The starting design was an antibody Fv that sat against a largely helical surface of a LysR family transcriptional regulator from Pseudomonadota. CDR-H3 lay at the centre of the interface, flanked by the other heavy- and light-chain loops.

Target sequence: MFELSQLRCFVAVAEELHFGRAAERLHMTQPPLSRQVRLLEHQVGTELLERNSRSVRLTAAGRSFLPDAARALPASIWRRCSSANEAHA

Starting design: VH: QVQLQQSGPEVVKPGASVKMSCKASGYDFTDYYMHWVRQKPGQGLDWIGYIDPDDGDTDYDEKFKGKATLTSDTSTSTAYMELSSLRSEDTAVYYCARQRPPLHILFGMDYWGQGTLVTVSS VL: DIVMTQSPDSLAVSLGERVTMNCKSSQSLLNEDLGIIYLAWYQQKPGQSPKLLIYWVSYRHSGVPDRFSGSGSGTDFTLTISSVQAEDVAVYYCQQYYSLSTFGGGTKLEIK

Predicted starting complex, target first:
Amino acid sequence: MFELSQLRCFVAVAEELHFGRAAERLHMTQPPLSRQVRLLEHQVGTELLERNSRSVRLTAAGRSFLPDAARALPASIWRRCSSANEAHA
Amino acid sequence: QVQLQQSGPEVVKPGASVKMSCKASGYDFTDYYMHWVRQKPGQGLDWIGYIDPDDGDTDYDEKFKGKATLTSDTSTSTAYMELSSLRSEDTAVYYCARQRPPLHILFGMDYWGQGTLVTVSS
Amino acid sequence: DIVMTQSPDSLAVSLGERVTMNCKSSQSLLNEDLGIIYLAWYQQKPGQSPKLLIYWVSYRHSGVPDRFSGSGSGTDFTLTISSVQAEDVAVYYCQQYYSLSTFGGGTKLEIK
């Protein structure tokens, strides 16, 4: 059973690939944000993010889970981000 | 229930401009992008451009830059497209379509208006 | 500019037949960071507006019957209708929305 707060935190980190920027976007500090993502990973049973000293990337499981997480969230949480019809590699 | 109601058909002469509307209801207008798509008689779909009603940001396919102008009015939940310097080859049905919210996780265009027929004739 | 090429231009099949139609992009539509491929399929019945069938290659839009499925590998994508019904008479378009947006030329499906 995934809570919307856990999904929201995971999706924000996935989009920013940066805990600090995701935290700012969600009006949180980093420790509670990181805790929400770790709770989600525990419930999924695997890591969804790789956390190197300087970088954040999705794991294969994270890329597989992201579409389901994004589909579960209400549209209203997206409206404050920069507009773009482009998706970059 | 989501609905995109487009303005009625237009018959205009070459060289004229036309401004058509797409009124949204059943959802929060500023939460979704609005796209515009052209379909000439008997032909396929041609993407024109989009507008983000939240901040007015737009972008266009290259061949419509200078031809189409997208605007919106959040107070009436209405998106607009103006086509300038119309020629006979601009005769087409023009659709609006919304896209579920922005960022890098973009969904498809999930609701479409009924289309506005623009006929350009002498 | 990303070119989207559909094939065949048209198909005529009997009711209940399995149908596949193809869409090829001139470049990858994959966001490598997110693992999302920005390809969608639309159905346009005669005299109607287009309707979203599938997004992200294989995700059916709400209310779309199970007989519709999408798949893809690299730059090659396929829409499959497992058992064609009379109401499936339409033109089918693929769309890339990785960089701005481009539609394919369409595949017309008819019943023999």

All structures and outcomes here came from prediction, and no affinity was measured. Numbering is sequential along each chain, with H: and L: marking the antibody's heavy and light chains and target residues left unprefixed.

In CDR-H3, H:R100 hydrogen-bonded to the backbone of L73, while H:L103, H:I105 and H:F107 covered a surface including E15, L66, A70, R71 and W78. Alongside them, L:Y55, L:W56 and L:Y59 gathered around R71. Each mutant was compared with the parent sequence, meaning the best design up to that point.

The substitution L:N31->I replaced a CDR-L1 asparagine that only grazed H88. It was predicted to destabilize the complex. The pose shifted and the isoleucine found no lasting partner, suggesting that its hydrophobic surface had nothing to cover.

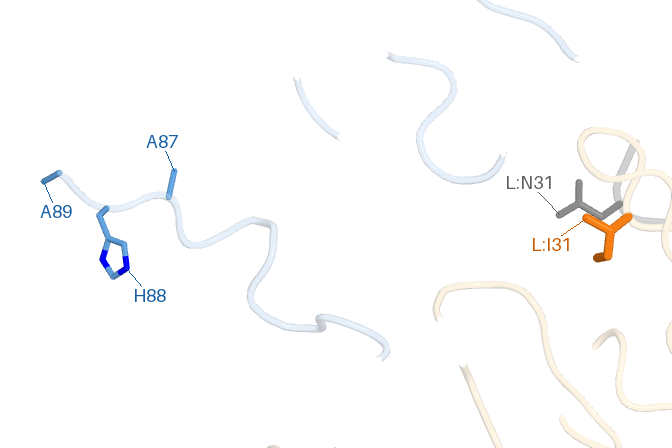
L:N31->I is shown near A87, H88 and A89, with the old side chain gray, the new one orange and target residues blue. Here and below, any dashes link polar atoms that lie close in one sampled model; some don't hold up in repeat predictions, and the text doesn't count them.

In CDR-H2, H:D52->T removed the charge from a position with no steady target contact. Predicted stability was essentially unchanged, and the parent sequence was kept. Threonine likewise stayed clear of the target, although the pose shifted and H:P102 came against E15.

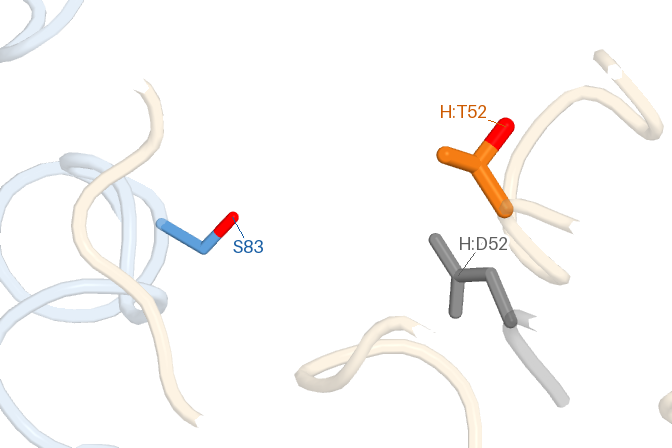
H:D52->T is shown near S83.

The next mutant paired H:L103->Y with L:W56->L. The leucine had rested on E15, W78 and C81, and the tryptophan on P67 and R71. Together the substitutions were predicted to destabilize the complex severely, leaving no reliable pose. Crowding at one site or lost aromatic packing at the other could have been responsible.

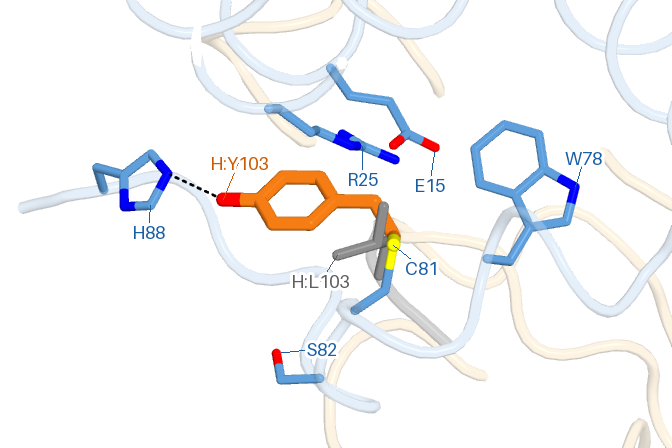
H:L103->Y is shown with E15, R25, W78 and C81.

H:D31->Y replaced a CDR-H1 salt bridge partner of R79, while L:G35->V enlarged a CDR-L1 glycine that brushed R63. A large destabilization was predicted, and the antibody could not be placed with confidence. Lost charge pairing and strain at the former glycine were both plausible causes.

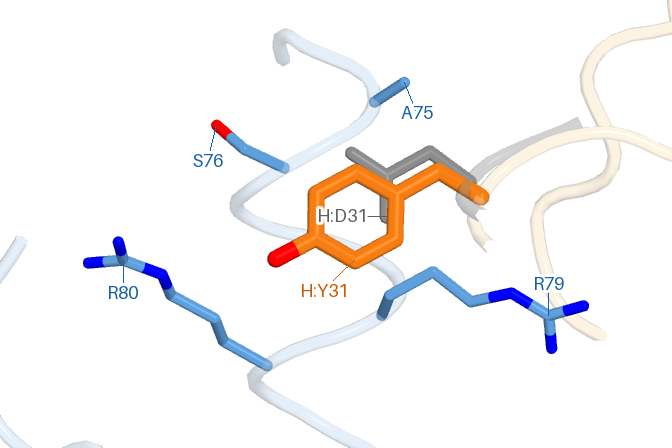
H:D31->Y is shown with A75, S76, R79 and R80.

Two tyrosines changed in L:Y38->L and L:Y98->V. The first, in CDR-L1, had no steady contact, and the second, in CDR-L3, lay against H88. The pair was predicted to destabilize the complex. Neither new residue engaged the target. In the shifted pose L:I36 reached L66, but H:Y32 lost A75 and H:I105 lost E15 and L66, so one or both rings may have helped position the loops.

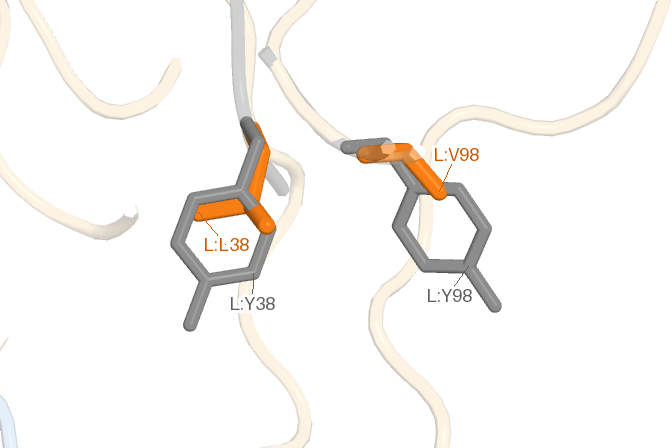
L:Y98->V and L:Y38->L are shown with the old binder laid onto the new pose and no target residue close enough to draw.

L:D33->Y put an aromatic ring where a CDR-L1 aspartate touched L17. The modelled complex became less stable. Tyrosine still touched L17, and H:D52 gained a salt bridge with R79, so the contacts did not explain the result.

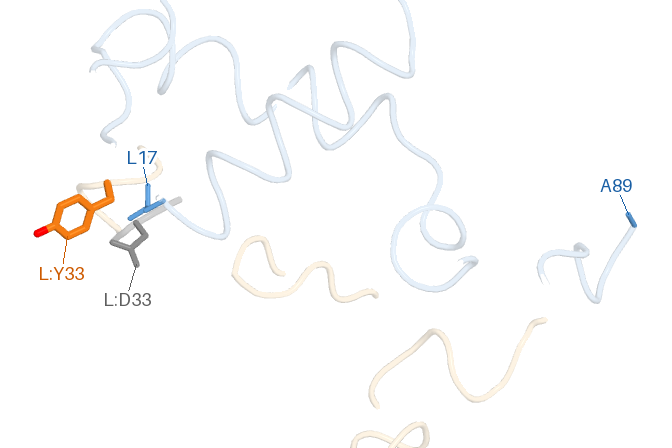
L:D33->Y is shown with L17 and A89.

H:I105->L altered the branching of a side chain lying against E15, L66 and A70, and came with L:G35->Y at the fringe of R63. This combination was predicted to destabilize the complex. The pose moved, the tyrosine met R63 and H:D52 paired with R79, but the leucine lost A70. Isoleucine may have fitted better, although its effect was not isolated.

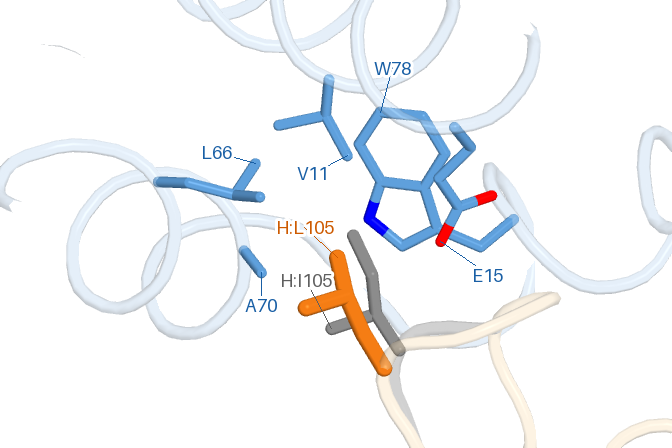
H:I105->L is shown with E15, L66, A70 and W78.

In CDR-L2, L:Y59->H changed a ring that covered P67 and R71. The prediction was a sharp destabilization, with no dependable pose. The smaller, more polar histidine probably could not replace tyrosine's broad face against the proline ring and arginine side chain.

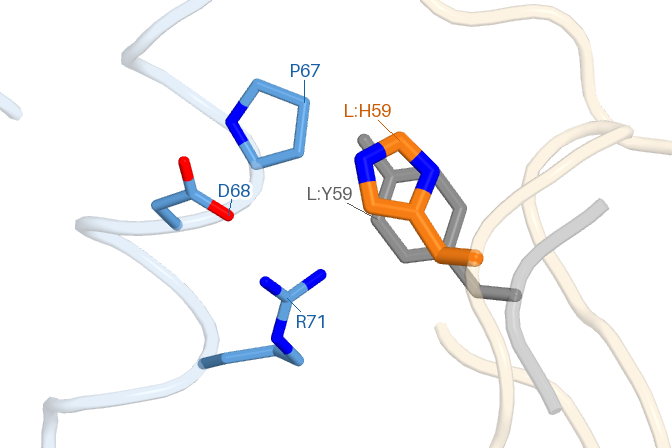
L:Y59->H is shown with P67, D68 and R71.

H:P101->V and L:L100->G changed a CDR-H3 proline that skimmed W78 and a CDR-L3 leucine that skimmed N85 and E86. They were predicted to destabilize the complex. The pose shifted, and neither replacement held a contact. Removing proline and adding glycine can each loosen a loop, which may have mattered here.

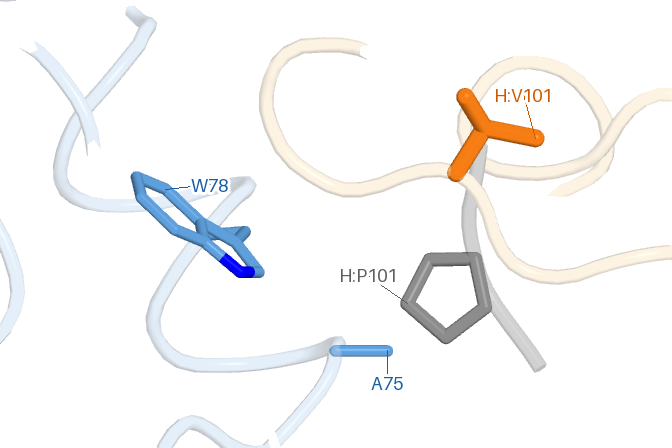
H:P101->V is shown with A75 and W78.

H:H104->K replaced a CDR-H3 histidine in marginal contact with E15 and A87. It was predicted to stabilize the complex, and this mutant became the parent sequence. In the adjusted pose, H:K104 made a backbone hydrogen bond to E15. A positive charge may have helped the loop settle beside the glutamate, although no salt bridge appeared between them.

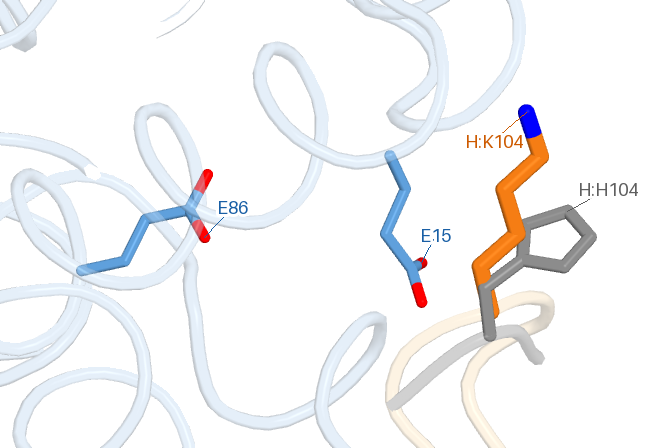
H:H104->K is shown with E15 and E86.

The framework substitution L:Y55->R replaced a tyrosine hydrogen-bonded to R71. It was predicted to destabilize the complex greatly, and no credible pose emerged. The likely cost was exchanging a neutral partner of R71 for a repelling positive charge.

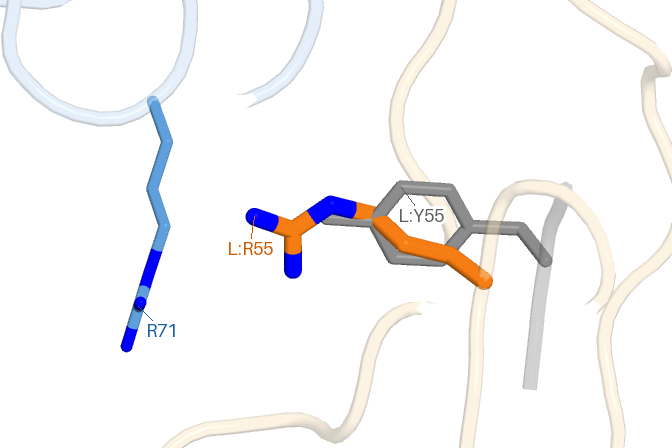
L:Y55->R is shown with R71.

H:R100->L removed an arginine that now hydrogen-bonded to the backbone of A70 and L73 and leaned on A75. Destabilization was predicted. Leucine kept the A75 contact and H:F107 gained one with W78, but this packing apparently could not compensate for the missing hydrogen bonds.

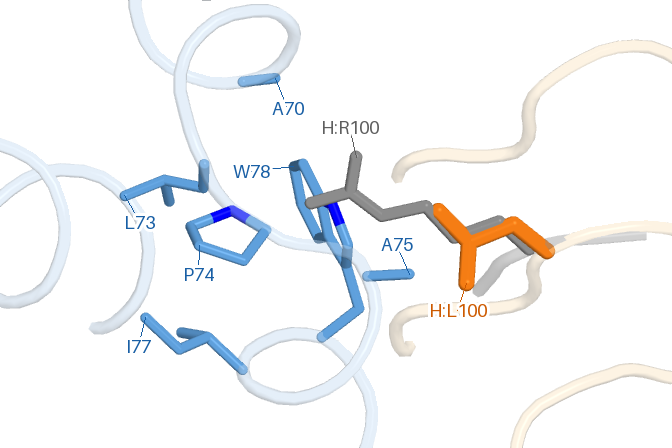
H:R100->L is shown with A70, L73, A75 and W78.

H:R100->K changed the same arginine, together with H:P102->L at a proline that lightly touched V11 and E15. The pair was predicted to stabilize the complex and joined H:K104 in the parent sequence. Lysine retained the hydrogen bond to L73 and lay along P74 and A75, while leucine reached A70 and W78. Keeping a donor while adding hydrophobic packing probably helped, but neither substitution could be credited alone.

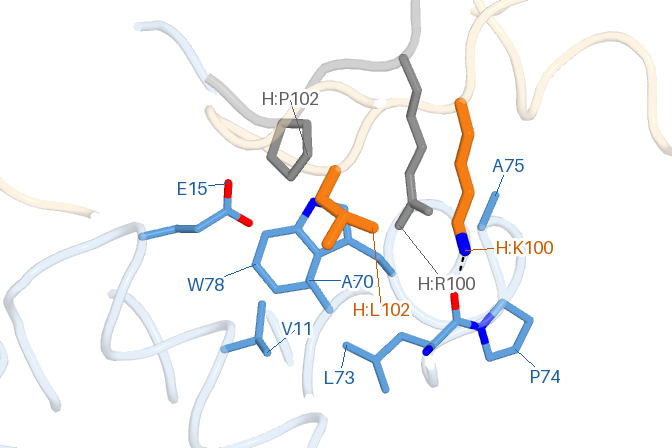
H:R100->K and H:P102->L are shown with A70, L73, P74, A75 and W78.

In CDR-L1, L:L34->M changed a leucine nestled against A14 and L66, and L:G35->V changed the glycine near R63. The computed effect was destabilizing. Valine reached R63 and L66, but methionine made no steady contact, L:D33 left L17, and H:L103 lost a backbone hydrogen bond to E15. The disturbance thus seemed to extend into CDR-H3.

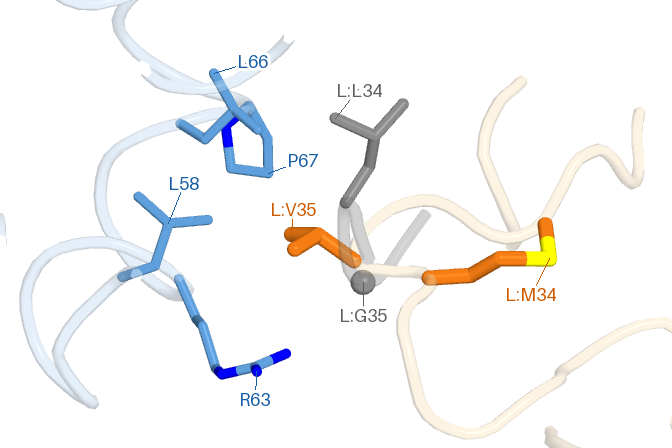
L:L34->M and L:G35->V are shown with L58, R63, L66 and P67, with the old binder laid onto the new pose.

H:K100->F replaced the lysine that bonded to L73 and touched P74 and A75. It was predicted to destabilize the complex drastically, and the pose became uncertain. Like leucine, phenylalanine lacks a side-chain donor, and its rigid bulk may have added a clash.

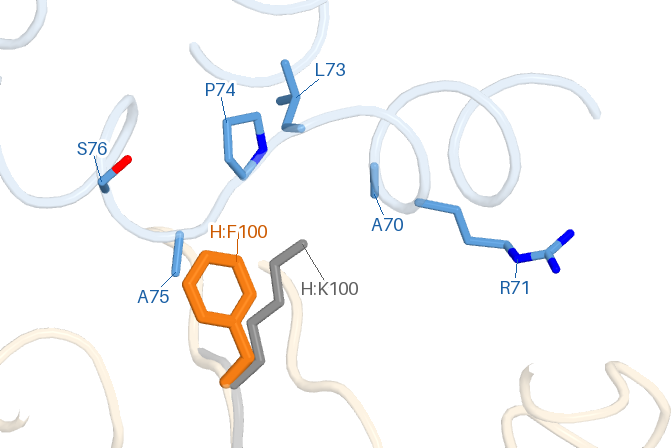
H:K100->F is shown with A70, L73, P74 and A75, with the mutant laid onto the earlier design's pose.

H:D31->W and L:Y59->V replaced an aspartate now resting on A75 and S76 and the tyrosine over P67 and R71. Strong destabilization was predicted, without a trustworthy pose. This echoed the earlier changes at both positions, although the effects of added bulk and a lost ring could not be separated.

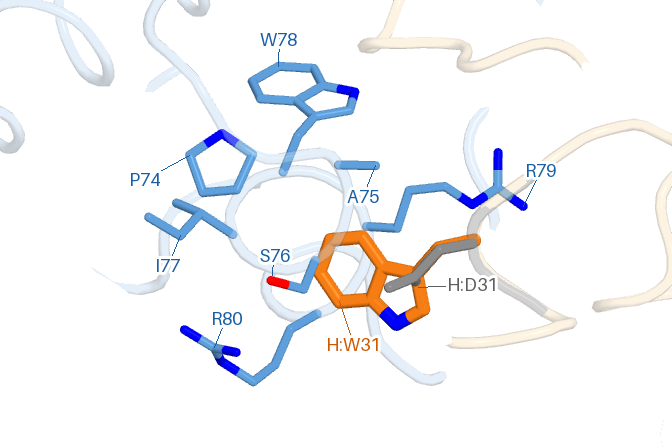
H:D31->W is shown with A75, S76 and R79, with the mutant laid onto the earlier design's pose.

The best design carried H:H104->K, H:R100->K and H:P102->L. Its complex was predicted to be far more stable than the starting one, with moderate confidence in the modelled interface.

Final design: VH: QVQLQQSGPEVVKPGASVKMSCKASGYDFTDYYMHWVRQKPGQGLDWIGYIDPDDGDTDYDEKFKGKATLTSDTSTSTAYMELSSLRSEDTAVYYCARQKPLLKILFGMDYWGQGTLVTVSS VL: DIVMTQSPDSLAVSLGERVTMNCKSSQSLLNEDLGIIYLAWYQQKPGQSPKLLIYWVSYRHSGVPDRFSGSGSGTDFTLTISSVQAEDVAVYYCQQYYSLSTFGGGTKLEIK

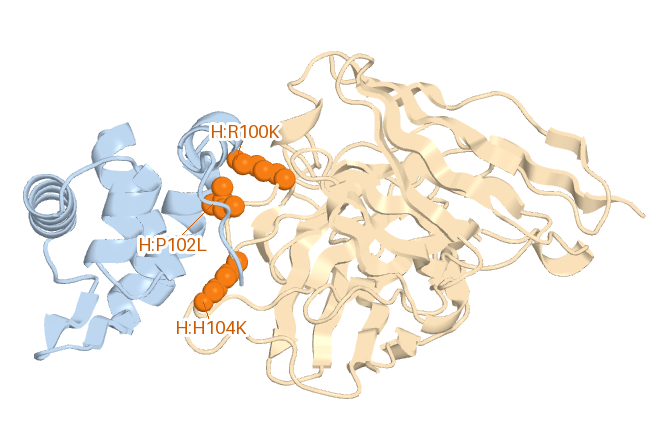
The whole final complex is shown with the target pale blue, the binder pale orange and side chains that differ from the start as orange spheres.

Against this target, the predictions favored a CDR-H3 with a flexible, positively charged donor at H:100 for the backbone of L73, and lysine at H:104, within a stretch whose backbone hydrogen-bonded to E15. Hydrophobic side chains at H:102, H:103, H:105 and H:107 covered the surface around L66, A70 and W78. H:D52 and H:D54 paired with R79 in the final model, although the value of those salt bridges was not established.

On the light chain, the predictions favored keeping aromatic residues at L:55, L:56 and L:59 around P67 and R71, with the clearest evidence for the two tyrosines. They disfavored a positive charge beside R71, a nonpolar residue at H:100, and larger hydrophobic residues at L:31 and L:33. Less certainly, because the evidence came from paired substitutions, they also disfavored replacing L:L34 or adding bulk at H:31 or L:35.